The target is a BON domain-containing protein from Arthrobacter.

Target sequence: MTMSVDDHSAGAEGGRTAADPDSLEDLLRHAVRRAADCARLDLTVSEGVVVLSGVALRPEDKSRAGFACWCDPGVRAVYNNLTISPGPS

Starting binder: PSKEEERRAFEKLLALARRNRERIERGEISAEEALREIREMAEEYAEFYYVRRFLLFIENEEKQGVSAKEILDEGENMIKGFIEILAQ

Here is the predicted structure of the unmutated complex.
Amino acid sequence: MTMSVDDHSAGAEGGRTAADPDSLEDLLRHAVRRAADCARLDLTVSEGVVVLSGVALRPEDKSRAGFACWCDPGVRAVYNNLTISPGPS
Amino acid sequence: PSKEEERRAFEKLLALARRNRERIERGEISAEEALREIREMAEEYAEFYYVRRFLLFIENEEKQGVSAKEILDEGENMIKGFIEILAQ
Repeated sequence: MTMSVDDHSAGAEGGRTAADPDSLEDLLRHAVRRAADCARLDLTVSEGVVVLSGVALRPEDKSRAGFACWCDPGVRAVYNNLTISPGPS
Repeated sequence: PSKEEERRAFEKLLALARRNRERIERGEISAEEALREIREMAEEYAEFYYVRRFLLFIENEEKQGVSAKEILDEGENMIKGFIEILAQ
């Protein structure tokens, strides 16, 4: 669920218990799957740097995936390497 | 309070982005100049959390070597997303 945009993002920073790479990775994967339709999603996070790989169904899905990551205060950079494939079949 | 003001800041950014797209299409400015104008306006609103996220997005796209035209296109999507969040 996207958070209300009260300045409570400082609270999200204070709640950086989810900034553990595995915990943040799970949170971001969930956020991306809510925001975008991907046939395959590979997501890794290391020290706030997110790498998105896999296949988005539409151009807007690739964009929404990146946006979902940028909303999290633990994210310092996003490498959005999703390809867009309508699928040959 | 500050949520509504932040939304209005992004609405101003969206309006500038759309006007600059038209100016680029008419050959009146380059994509690089259009991006500079967007960044400069966003810096005026850097007191807002999501505007700082938007500025960070621009910086990181530039570091990745993404063209100004692509940054503007994706930036408009980012601005629309923030407006949606702030309208809830």

All structures and binding effects here are computed and would need confirming by experiment.

## Variant 1

Engineered into the starting binder, our first parent, Tyr50Trp, Glu74Gln, Asn77Ser and Leu86Tyr are predicted to loosen binding greatly. In helix 3, Trp50 rests against target Cys71, which tyrosine only grazed. But in helix 4, positions 74 and 77 both give up hydrogen bonds to target Ser63, and that probably outweighs the added packing. Position 86 stays off the interface.

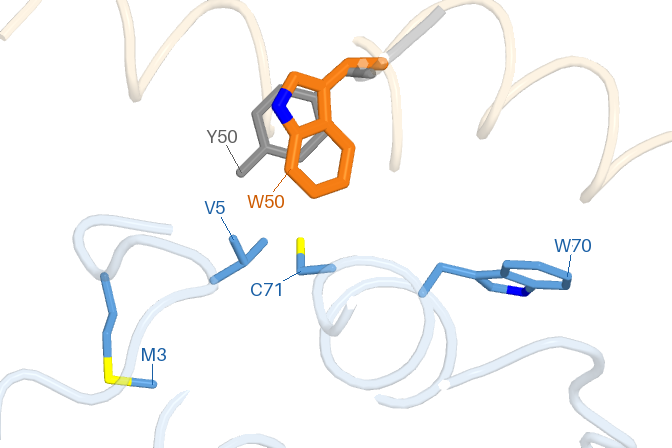
Tyr50Trp near target Trp70 and Cys71, with the old side chain gray, the new one orange and target residues blue. Throughout, dashed lines are the polar contacts of just the one model drawn; only those that persist from model to model count as bonds in the text.

## Variant 2

Lys3Met, Tyr50Arg, Arg53Phe and Gln88Thr together classify as strongly affinity-reducing in the prediction. No reliable complex emerges, so we reason from the parent. There, Arg53 in helix 3 hydrogen-bonds to the backbone of target Trp70, Asp72 and Val75, while the other three positions contribute little contact. A phenyl ring cannot donate those bonds, making Arg53Phe the main suspect.

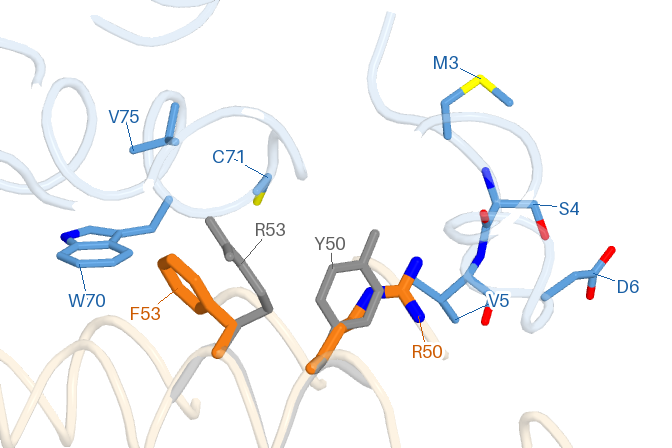
Arg53Phe and Tyr50Arg laid onto the parent's pose, near target Trp70, Cys71 and Val75.

## Variant 3

Leu56Ser with Phe57Glu is a probable major impairment, again without a dependable pose. In the parent, both helix 3 residues lie against target Trp70, and Leu56 also meets target Arg76. A small hydroxyl and a carboxylate are presumably poor covers for that broad indole ring.

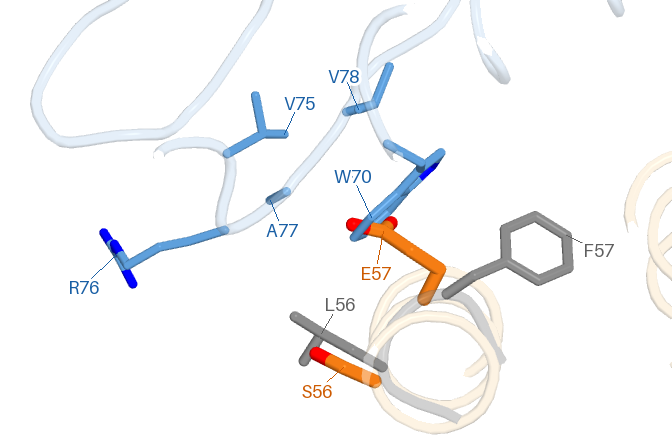
Leu56Ser and Phe57Glu laid onto the parent's pose, near target Trp70 and Arg76.

## Variant 4

In the Phe57Leu, Leu86Val variant, predicted recognition of the target is far poorer. Leu57 still reaches target Trp70, and position 86 still makes no lasting contact. Yet the binder shifts, losing hydrogen bonds to target Arg76 and Ser63, along with Ile85's contact with target Phe67. Hydrophobicity alone may not suffice at 57, although Leu86Val could also disturb the fold.

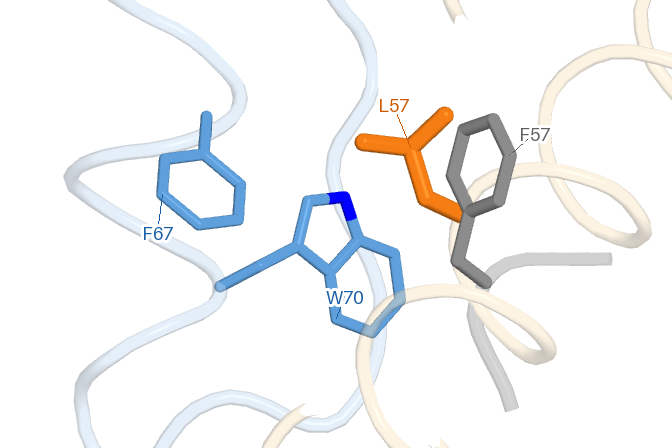
Phe57Leu beside target Phe67 and Trp70.

## Variant 5

Introducing Glu74Lys and Asn77Glu into the parent loosens modelled binding sharply. Both original side chains hydrogen-bond to target Ser63, and neither replacement holds on to the target at all. A serine hydroxyl can partner many polar groups, so reach and geometry likely matter here.

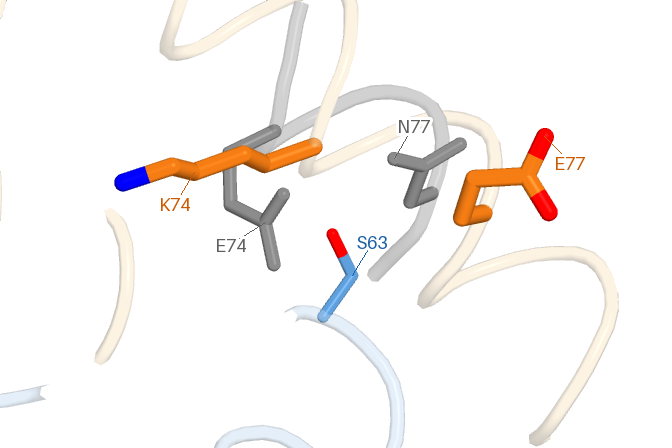
Glu74Lys and Asn77Glu near target Ser63.

## Variant 6

The Lys3Leu, Tyr50Pro mutant is computed to be strongly affinity-reducing. Position 3, in helix 1, stays clear of the target, and position 50 loses only a glancing touch on target Cys71. However, Asn60's bond to target Arg76 and Glu74's packing against target Ser63 also disappear. Proline lacks a backbone NH and may distort helix 3.

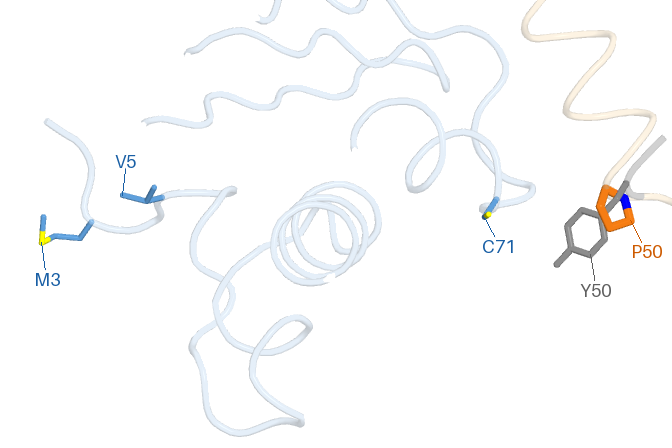
Tyr50Pro near target Met3, Val5 and Cys71.

## Variant 7

For Arg53Lys with Glu74Ile, the forecast is a severe impairment. Lysine keeps arginine's backbone partners and adds packing on target Trp70. Isoleucine, though, cannot hydrogen-bond to target Ser63 and hardly reaches it. Asn77 lets go of that serine too, and Asn60 loses its bond to target Arg76. The contacts point more toward position 74, without isolating it.

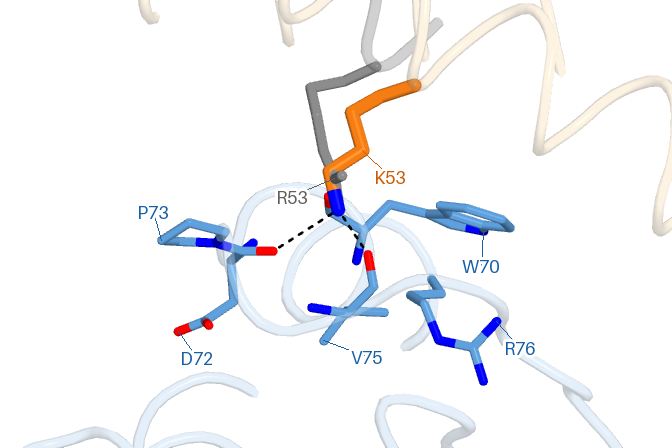
Arg53Lys beside target Trp70, Asp72 and Val75.

## Variant 8

With Tyr49Leu, Glu74Gln, Gly81Lys and Phe82Leu, recognition is expected to be much poorer. There is no trustworthy pose to inspect. In the parent, Tyr49 skims target residues 71 to 73, Glu74 bonds to target Ser63, and Gly81 and Phe82 face target Phe67. Adding a charge beside that ring while removing an aromatic partner could be costly.

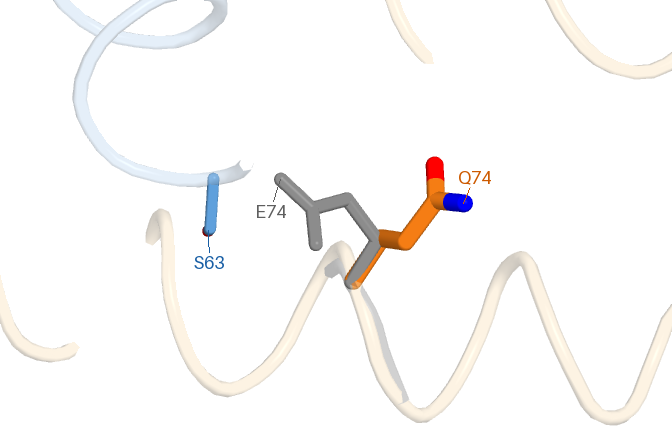
Glu74Gln laid onto the parent's pose, near target Ser63.

## Variant 9

Placed in the parent, Asn60Val and Gly81Leu are predicted to tighten binding. Val60, in helix 3, keeps the packing against target Trp70 and Ala77 but forfeits the backbone bond to target Arg76. Leu81, in helix 4, leans on target Phe67, which glycine scarcely reached. Nearby, Asn77 trades its bond to target Ser63 for contact with Phe67, and Phe82 moves over to target Cys71. Better nonpolar coverage plausibly pays for the lost bonds. Both mutations enter the parent.

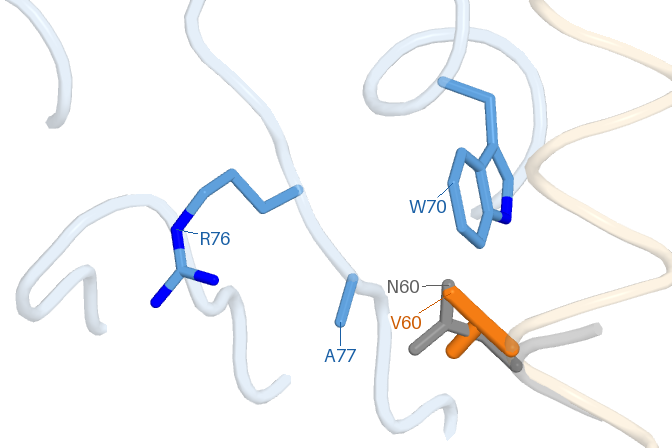
Asn60Val among target Trp70, Arg76 and Ala77.

## Variant 10

The computed classification for Leu35Ala, Arg39Lys, Asp73Phe and Met78His is affinity-enhancing. The first two sit in helix 2, off the interface. In helix 4, Phe73 finds target Pro59, a natural partner for an aromatic ring, where aspartate made no stable contact. His78 keeps methionine's contact with target Phe67 but not Trp70.

The pose also shifts: binder Tyr49 and Tyr50 lose contacts around target Cys71, while Val60 reaches target Tyr79 and Gln64 bonds to target Asn81. We cannot credit any single mutation, and all four carry forward.

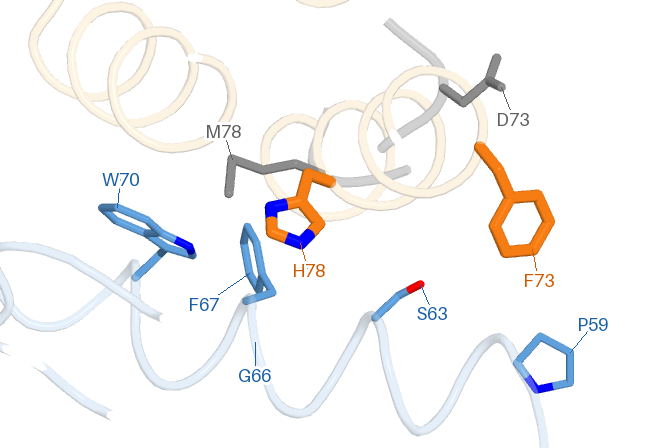
Asp73Phe and Met78His near target Pro59, Phe67 and Trp70.

## Variant 11

Asn77Met with Ile85Leu is a probable wash. Met77 replaces the parent's hydrogen bond to target Ser63 with packing against that serine and target Glu60, perhaps an even trade. Leu85, in helix 4, meets target Phe67 just as isoleucine does. The parent stands.

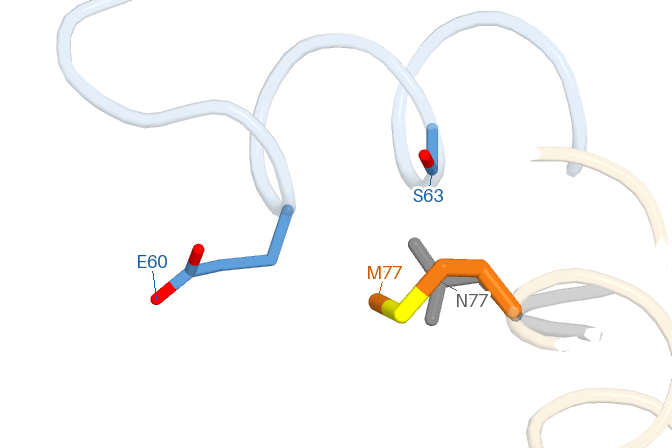
Asn77Met beside target Glu60 and Ser63.

## Variant 12

In the Glu59Asp, Gly75Val variant, predicted recognition is intact. These positions lie in helices 3 and 4, but neither engages the target before or after, which probably explains the tolerance. Neither mutation is kept.

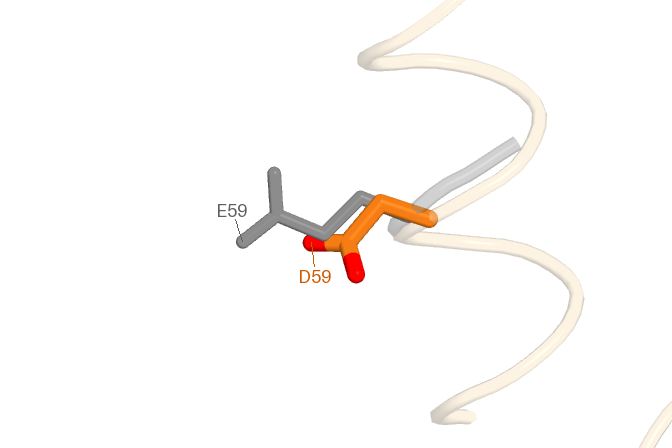
Glu59Asp, with no target residue close enough to be drawn.

## Variant 13

Built into the parent, Glu61Tyr, Phe73Tyr, His78Trp and Leu81Phe loosen predicted binding. Trp78 adds contact with target Trp70, and Phe81 with target Ala35. But the binder shifts: Tyr73 leaves target Pro59, Tyr61 loses a faint touch on target Val78, and the contacts from Val60 to target Tyr79 and Gln64 to target Asn81 vanish. Extra bulk in the middle may pull the edges out of register.

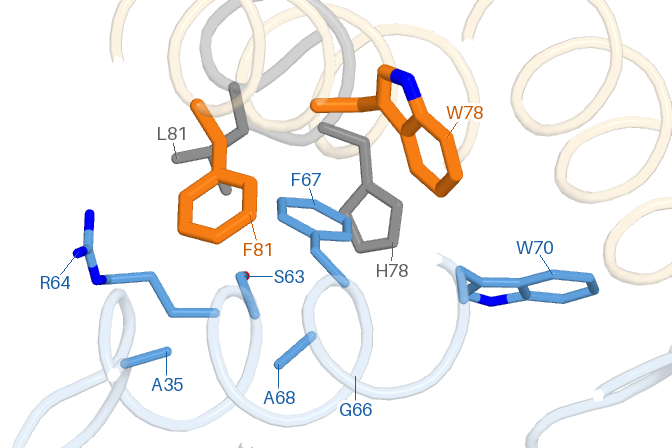
His78Trp and Leu81Phe around target Ala35, Phe67 and Trp70.

## Variant 14

The Arg53Gln, Gln64Phe mutant falls in the strongly affinity-reducing class by prediction, and yields no credible pose. Glutamine is shorter than arginine and uncharged, so it probably cannot bridge the target backbone at Trp70, Asp72 and Val75. In the parent, Gln64 of helix 3 lies against target Tyr79 and bonds to target Asn81, a bond phenylalanine cannot make.

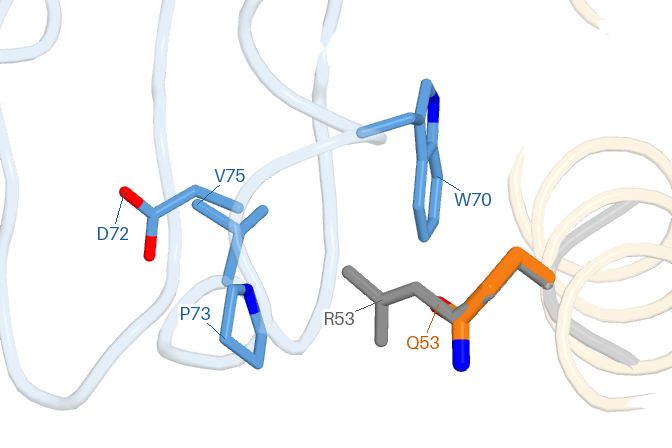
Arg53Gln laid onto the parent's pose, near target Trp70, Asp72 and Val75.

## Variant 15

Arg53Lys, Phe73Arg, Glu74Ile and Phe82Trp amount to a probable impairment. Lysine again preserves the backbone bonds, and Trp82 spreads from target Phe67 onto Trp70 and Cys71. But Arg73 only brushes target Pro59, and Ile74 again forfeits the bond to target Ser63. Those losses seem to exceed what the larger ring offers.

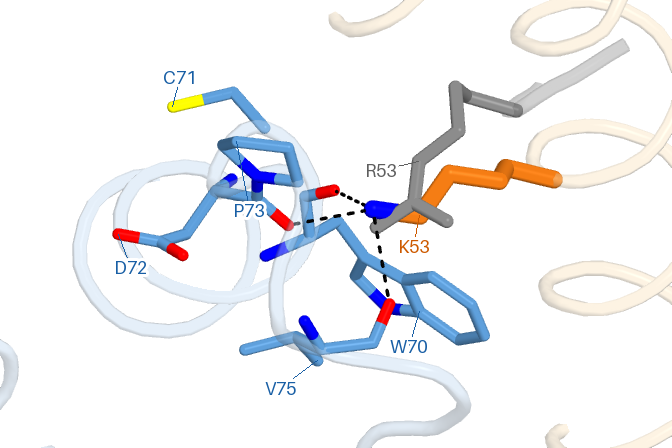
Arg53Lys beside target Trp70, Asp72 and Val75.

## Variant 16

With Leu13Met, Ala35Leu, Val60Thr and Leu81Gly, modelled recognition is about the same. Positions 13 and 35 remain off the interface. Thr60, branched like valine, retains target Trp70 and Tyr79 but loses Ala77. Gly81 gives up packing on target Arg64 and Phe67, and Glu74 loses its bond to target Ser63. The contacts do not explain why this costs so little, and it cautions us against treating Leu81 as essential. The parent stays.

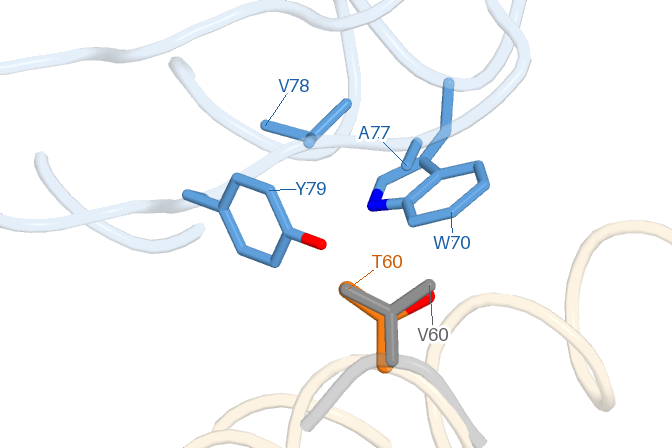
Val60Thr among target Trp70, Ala77 and Tyr79.

## What the target wants

The best design is variant 10, which carries Leu35Ala, Arg39Lys, Asn60Val, Asp73Phe, Met78His and Gly81Leu. It is predicted to bind better than the starting binder, through a confidently modelled interface.

Final binder: PSKEEERRAFEKLLALARRNRERIERGEISAEEAAREIKEMAEEYAEFYYVRRFLLFIEVEEKQGVSAKEILFEGENHIKLFIEILAQ

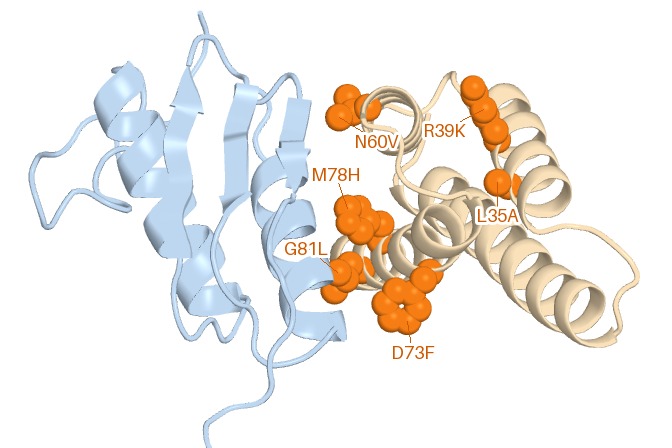
The final complex, with the target pale blue, the binder pale orange and side chains that differ from the start as orange spheres.

On binder helix 3, the predictions favor a long, positively charged donor at 53 for the target backbone at Trp70, Asp72 and Val75. Arginine is the safest choice, since lysine keeps the bonds but appears only in variants that fare worse. They also favor Leu56, Phe57 and a compact, branched residue at 60 over target Trp70, with Gln64 reaching target Tyr79 and Asn81.

On helix 4, they favor phenylalanine at 73 against target Pro59, glutamate at 74 for target Ser63, and asparagine or methionine beside it at 77. His78, Leu81, Phe82 and isoleucine or leucine at 85 surround target Phe67, though glycine at 81 can be tolerated.

They argue against proline in helix 3, polar replacements at 56 and 57, uncharged residues at 53, substitutions for Glu74, and larger rings in the center at the expense of contacts along the edges. Because every variant combines mutations, each of these preferences remains an inference.